The target was an Hpt domain-containing protein from Chitinimonas.

Target sequence: MMDLHGNTTEFQERLLATFWREAQGHIDAMTPLLAWLEPAASGDNQVRALERLFREAHGLKGAAQVVDRPEIAAQSRQLERLVMSVRQCEQPITSAQAAALIDAVAATQHAVLRDKQG

Starting minibinder: SRLRRELLRELRRRSAEEAMPLIDKVLEIAGEGAEEVEEYLLRVIERFIEDAEEEAEEGEEVDEEYIEYIVEGLERQLQRILKVVEEEAERR

Every structure and binding outcome here came from computation, and none from experiment.

## Candidate 1

The G33Y + G59D + R80M variant was predicted to bind more avidly than the starting design, and became the incumbent. On binder helix 3, R80 had formed a salt bridge with target E22. M80 still lay against E22 but also reached target L15, A63 and V66, a nonpolar patch suited to a flexible, uncharged side chain. Y33 made no lasting contact, and D59, in a loop, only grazed target M84. Methionine was a plausible source of the gain, but it arrived with two other mutations and a shift in pose.

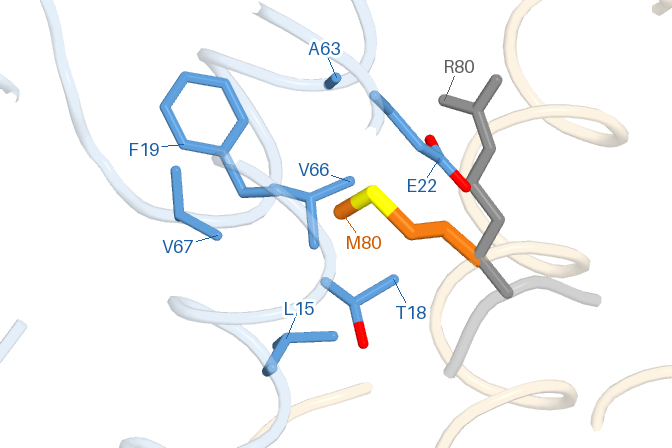
R80M beside target L15, F19, E22, A63 and V66, with the old side chain gray, the new one orange and target residues blue. Only one of the repeated predictions is pictured each time, with dashes for its possible hydrogen bonds; the text counts only contacts that most of the models share.

## Candidate 2

It seemed from the prediction that Y69H + K83Y bound less strongly than the incumbent. Y69, on binder helix 3, had packed against target F54 and H58 and hydrogen-bonded to H58 and E80. The smaller histidine kept only F54. Y83 removed a positive charge near target R21 but made little contact, probably too little to compensate.

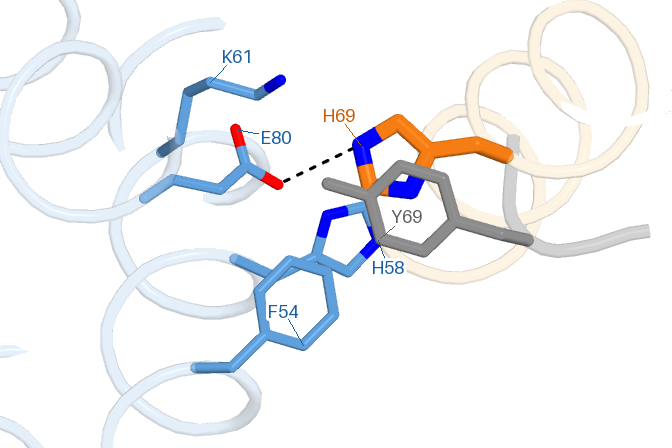
Y69H with target F54, H58, K61 and E80.

## Candidate 3

Introducing V85I + R91K brought a decline in predicted binding. Near the end of binder helix 3, I85 packed against target F11 just as valine had. K91 lost the arginine's salt bridge to target E10 and its packing on R14, yet stayed near R14's positive charge. The lysine may have kept the repulsion without the benefits.

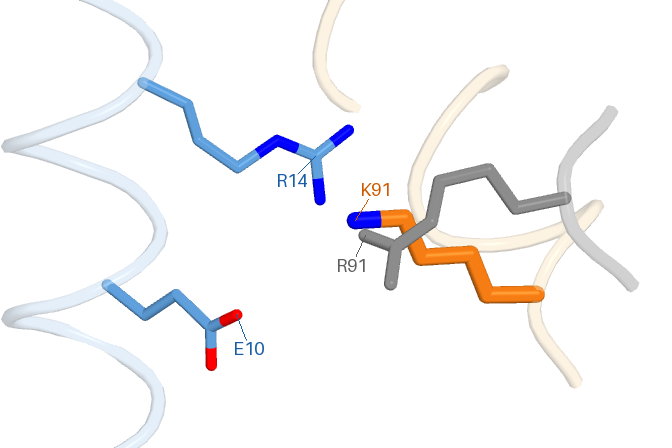
R91K with target E10 and R14.

## Candidate 4

Benchmarked against the incumbent, R47N + I70L ranked far higher for predicted binding and replaced it. On binder helix 2, R47 had paired with target D68, whereas the shorter, neutral N47 rested against target Q65. Nearby, binder R43 gained packing and a backbone hydrogen bond at target V66, and binder E39 reached target M1. L70, on helix 3, only brushed target H58. Removing the long arginine may have let helix 2 seat better, although some contacts were lost and neither mutation was tried alone.

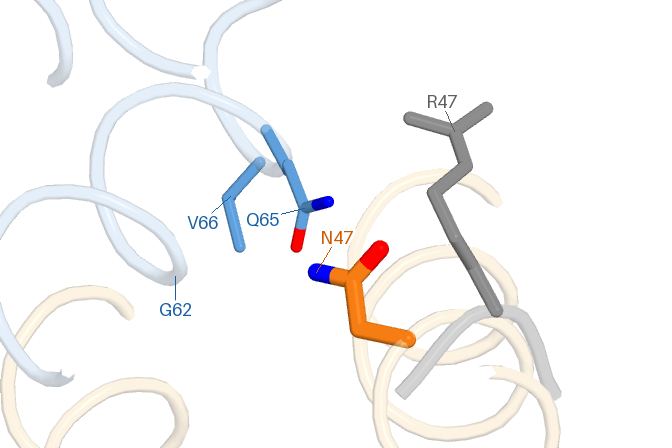
R47N with target G62, Q65 and V66, the old binder laid onto the new pose.

## Candidate 5

The R43K + E65R + R91E variant was expected to bind about as well as the incumbent and was not kept. Binder K43 preserved both of the arginine's contacts with target V66. On helix 3, R65 traded a salt bridge with target R87 for one with E51, remaining near a like charge either way. E91 turned repulsion from target R14 into a salt bridge but lost packing there. These exchanges may have balanced out.

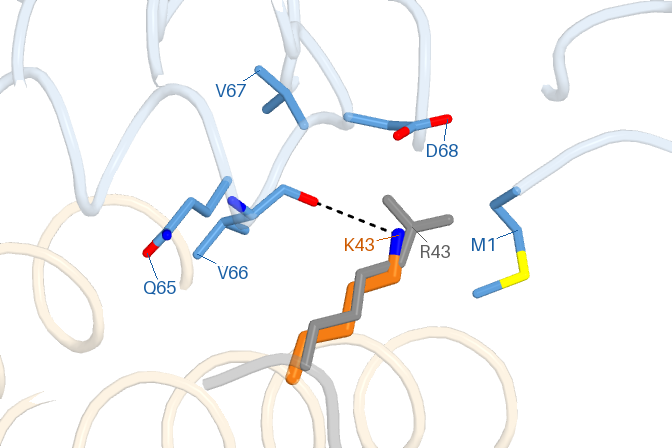
R43K with target M1, Q65, V66 and D68.

## Candidate 6

Y40I + I81N appeared in the model to bind far less strongly than the incumbent, and could not be placed reliably on the target. Y40, on binder helix 2, had covered target M1, F11 and L15, while I81, on helix 3, lay at the edge of F11, L15 and V66. Removing a broad ring and adding a polar amide probably disrupted this hydrophobic cluster.

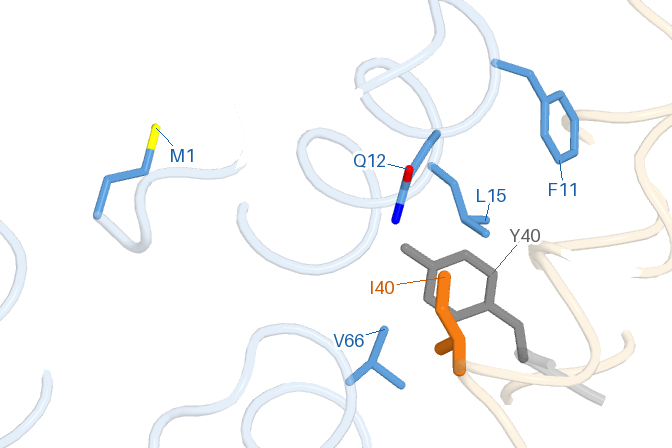
Y40I with target M1, F11, L15 and V66.

## Candidate 7

With V37N + E87V came a steep decline in predicted binding and no dependable pose. V37, on binder helix 2, had packed against target F11, while binder E87 had no persistent target contact. Suspicion therefore fell on the asparagine, a poor partner for a phenyl ring, though an effect of V87 on the binder's own fold remained possible.

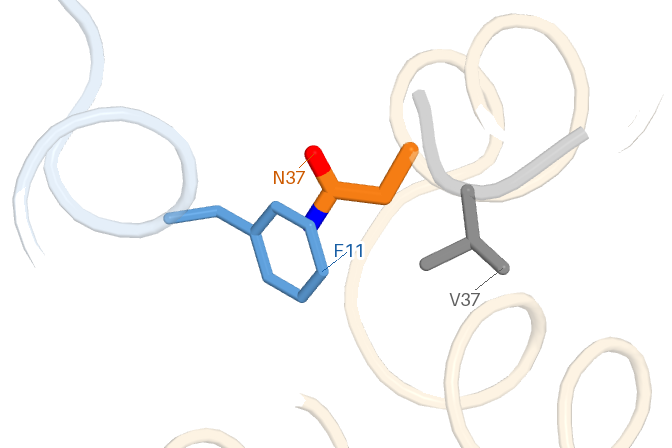
V37N with target F11, the variant laid onto the earlier design's pose.

## Candidate 8

Set against the incumbent, V37L + R43W ranked far lower for predicted binding. Binder L37 still touched target F11, but W43 gave up the backbone hydrogen bond to target V66 and lay against M1 and D68. The pose shifted, separating binder Y33 from target F11 and binder E36 from target T9. Extra bulk at either site may have displaced helix 2.

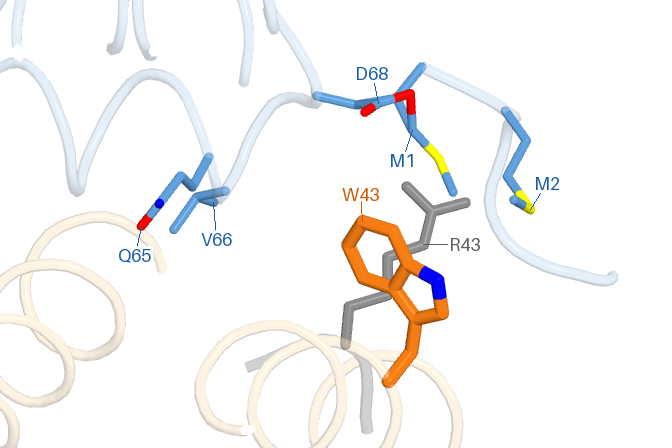
R43W with target M1, Q65, V66 and D68, the old binder laid onto the new pose.

## Candidate 9

The E36I + V84L variant was predicted to bind far less avidly than the incumbent, and its placement was uncertain. E36, on binder helix 2, had packed on target M1, T9 and F11 and hydrogen-bonded to T9, a bond no isoleucine side chain can make. V84, on helix 3, had sat among target F11, R14, L15 and T18, where leucine may have fitted poorly.

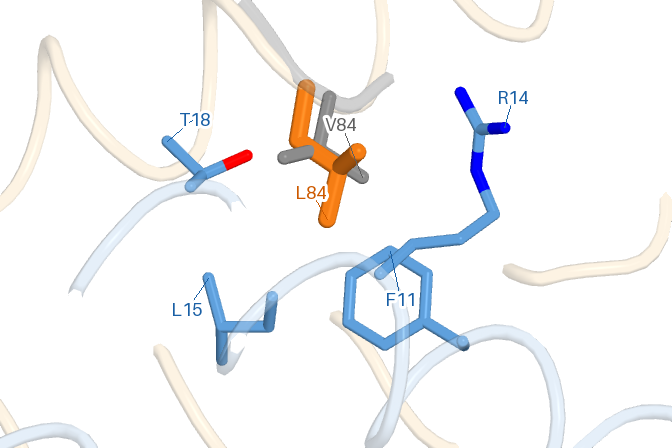
V84L with target F11, R14, L15 and T18.

## Candidate 10

By the calculation, E36D + E39R + Y69E seemed to bind less strongly than the incumbent. The shorter binder D36 kept target F11 but lost M1 and T9, and binder R39 also let go of M1. Binder E69 retained target F54 and formed a salt bridge with R87, but lost the tyrosine's contacts with E51, R55 and H58. The new charge pair apparently could not cover losses on both helices.

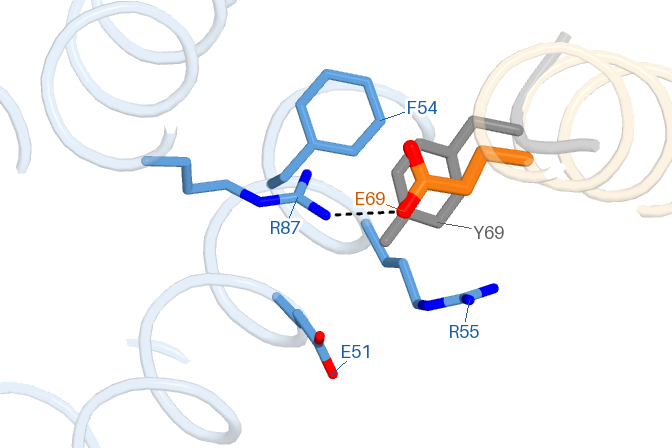
Y69E with target E51, F54, R55 and R87.

## Candidate 11

Introducing N47D + Y69R + R76H produced a large drop in predicted binding. Binder D47 no longer touched target Q65. R69 kept target F54 but lost the tyrosine's hydrogen bonds and put a positive charge near target R87. H76, on helix 3, exchanged a hydrogen bond to target H26 for one to E22. The first two changes looked the likelier causes.

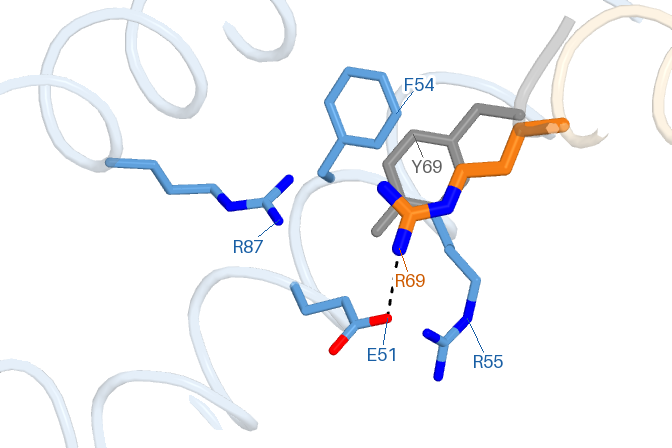
Y69R with target E51, F54, R55 and R87.

## Candidate 12

Compared with the incumbent, R43L + E54K ranked far lower for predicted binding. Binder L43 touched target M1 but left V66, its side chain unable to donate a hydrogen bond. Farther along helix 2, E54 had formed salt bridges with target R77 and R81, and lysine replaced these with repulsion from R77. Binder E55 and E58 paired with R77 instead, apparently without making up the loss.

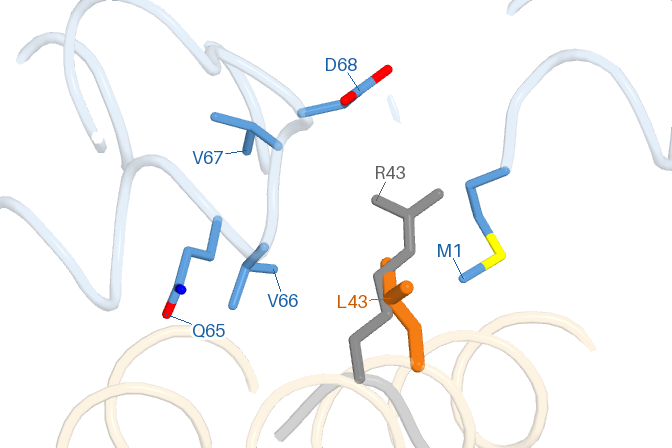
R43L with target M1, Q65, V66 and D68.

## Candidate 13

The E55L + R76S variant was predicted to bind more avidly than the incumbent and took its place. L55, on binder helix 2, barely reached target M84, while S76 gave up the arginine's hydrogen bond to target H26. These local contacts did not explain the gain. It may have been indirect, as binder Y40 gained packing on target V66, binder Y69 packed on target E51, and binder Y66 hydrogen-bonded to target R87.

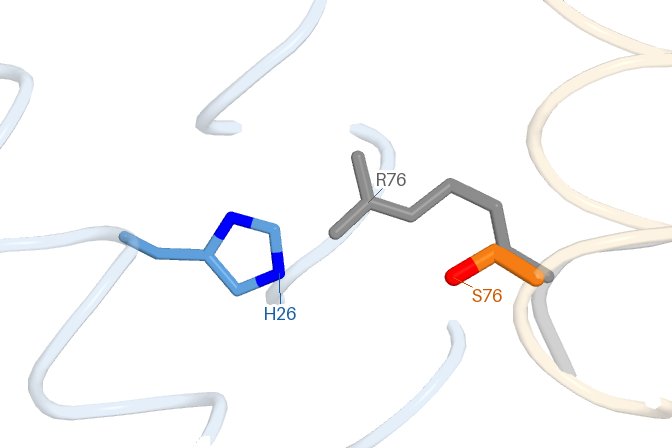
R76S with target H26.

## Candidate 14

It seemed from the model that N47Y + E60R + Y66F bound less strongly than the incumbent. Binder Y47 touched target Q65 as asparagine had. R60, in the loop, brought a positive charge near target R81. On helix 3, F66 still packed on target F54 and M84 but lacked the hydroxyl that had bonded to R87. Both the repulsion and the missing bond could have contributed.

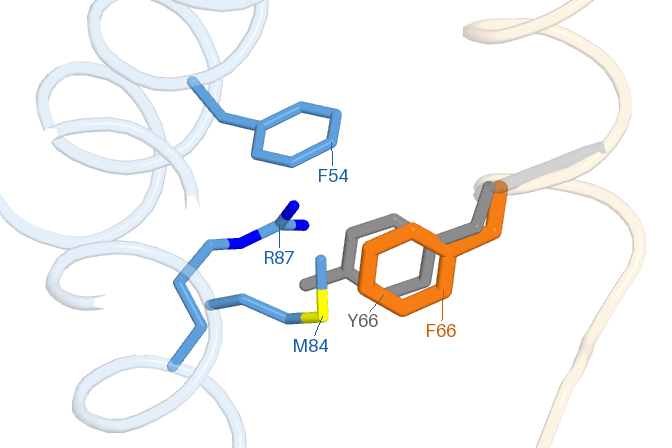
Y66F with target F54, M84 and R87.

## Candidate 15

Introducing G73A + V84L led to a decline in predicted binding. On binder helix 3, A73 barely met target H58, like the glycine before it, and L84 kept the valine's partners, target F11, R14 and L15. The losses were on helix 2, where binder E39 and Y40 left target M1 and binder E36 stopped packing on target T9. Added bulk may have nudged the helices, outweighing new hydrogen bonds elsewhere.

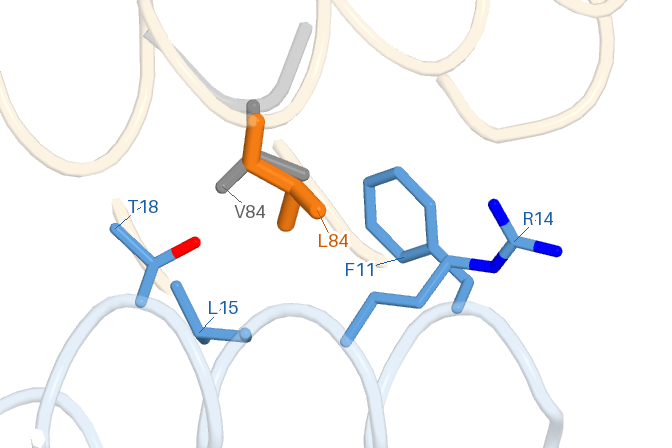
V84L with target F11, R14, L15 and T18.

## Candidate 16

Benchmarked against the incumbent, R43K + V84L ranked lower for predicted binding. This time binder K43 packed on target V66 without the backbone hydrogen bond, and binder I81 lost V66. L84 gained no new partners. Since R43K had been part of a tie in candidate 5, the leucine was the stronger suspect, though the backgrounds differed.

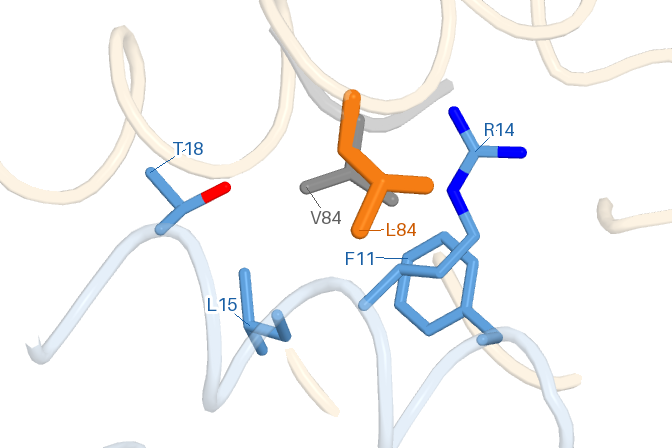
V84L with target F11, R14, L15 and T18.

## Candidate 17

The E65R + Q77N variant was expected to bind about as well as the incumbent, which stayed in place. Binder R65 again swapped its salt bridge from target R87 to E51. On helix 3, N77 kept the glutamine's packing on target G62 and V66 and added a hydrogen bond to the A63 backbone. Binder Y69 lost target E51 and binder I81 lost target V66, perhaps offsetting that gain.

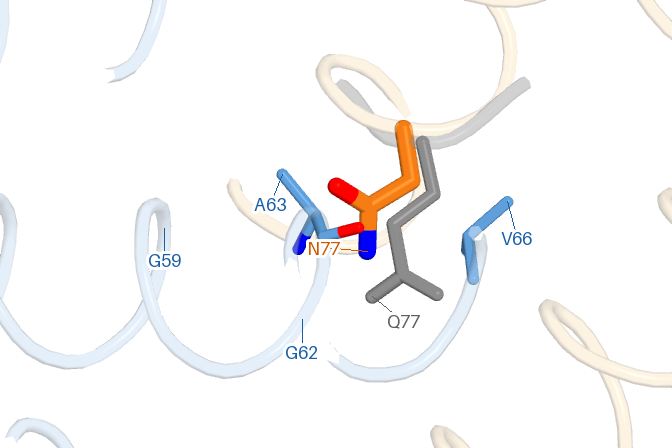
Q77N with target G59, G62, A63 and V66.

## Candidate 18

Y66F + V84L appeared, as modelled, to bind far less strongly than the incumbent. Binder F66 again lost the hydrogen bond to target R87, and binder Y69 lost its bond to target E51. L84 kept the valine's partners, but binder E36 no longer packed on target T9, nor binder Y40 on target M1. Two conservative mutations had seemingly loosened separate parts of the interface.

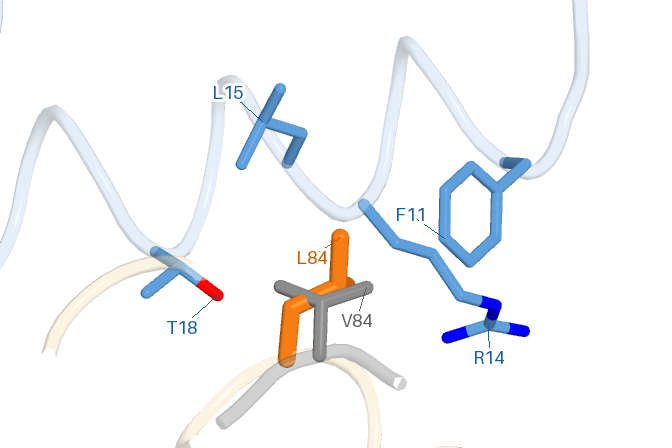
V84L with target F11, R14, L15 and T18.

## Candidate 19

Introducing Y69E + V84L gave a large decline in predicted binding. Binder E69 kept packing on target F54 and R55 and formed salt bridges with R55 and R87, but lost the tyrosine's contacts with E51. With L84 present, helix 2 again lost contacts with target M1 and T9. Favorable charge pairs apparently could not make up for the missing ring, the larger residue at 84, or both.

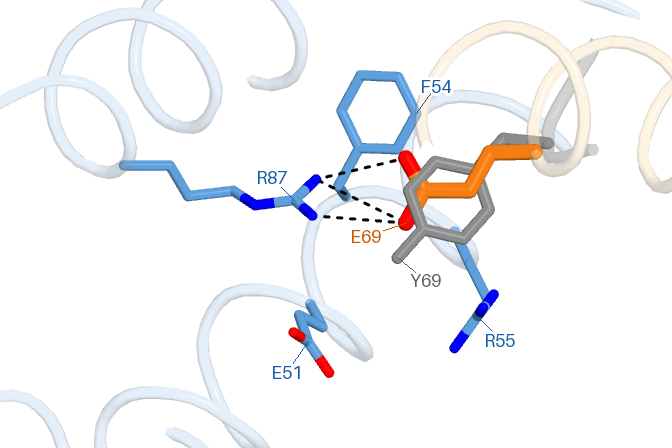
Y69E with target E51, F54, R55 and R87.

## Final design and target preferences

Candidate 13 was the best overall, carrying G33Y + R47N + E55L + G59D + I70L + R76S + R80M. It ranked far above the starting design for predicted binding, with a confidently modelled interface.

Final sequence: SRLRRELLRELRRRSAEEAMPLIDKVLEIAGEYAEEVEEYLLRVIENFIEDAEELAEEDEEVDEEYIEYLVEGLESQLQMILKVVEEEAERR

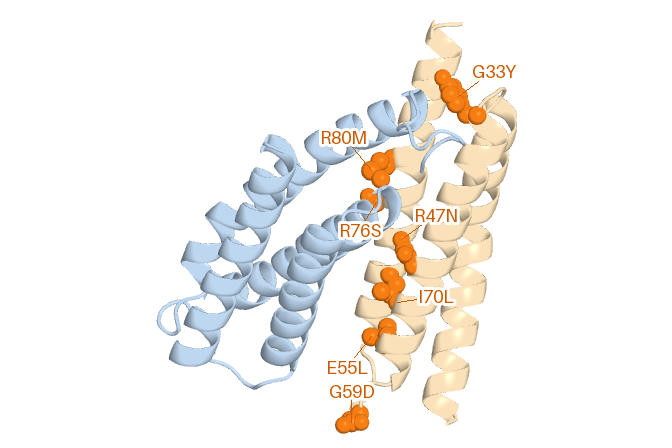
The whole final complex, with the target pale blue, the binder pale orange and side chains that differ from the start as orange spheres.

Because mutations always came in groups, preferences at single positions remained inferences. The predictions favored nonpolar cover for target F11, L15 and V66, supplied by binder Y33, V37, Y40, M80, I81, V84 and V85. They favored a broad ring at 40, methionine at 80 and compact valines at 37 and 84. Around this patch they favored binder E36 bonding to target T9, a hydrogen-bond donor such as R43 for the target V66 backbone, and a small neutral amide at 47 beside target Q65.

Around target F54, the predictions favored tyrosines at binder 66 and 69, combining ring packing with hydrogen bonds to target R87 and E51. They also favored an acid at binder 54 facing target R77 and R81, while binder 65 tolerated either charge.

On this evidence, the changes to avoid in the binder were polar residues at 37 or 81, a bulky or purely nonpolar residue at 43, positive charge at 54 or 60, and replacement of E36, Y40, Y66 or Y69. Leucine at 84 also belonged among them, since every candidate carrying it was predicted to bind worse.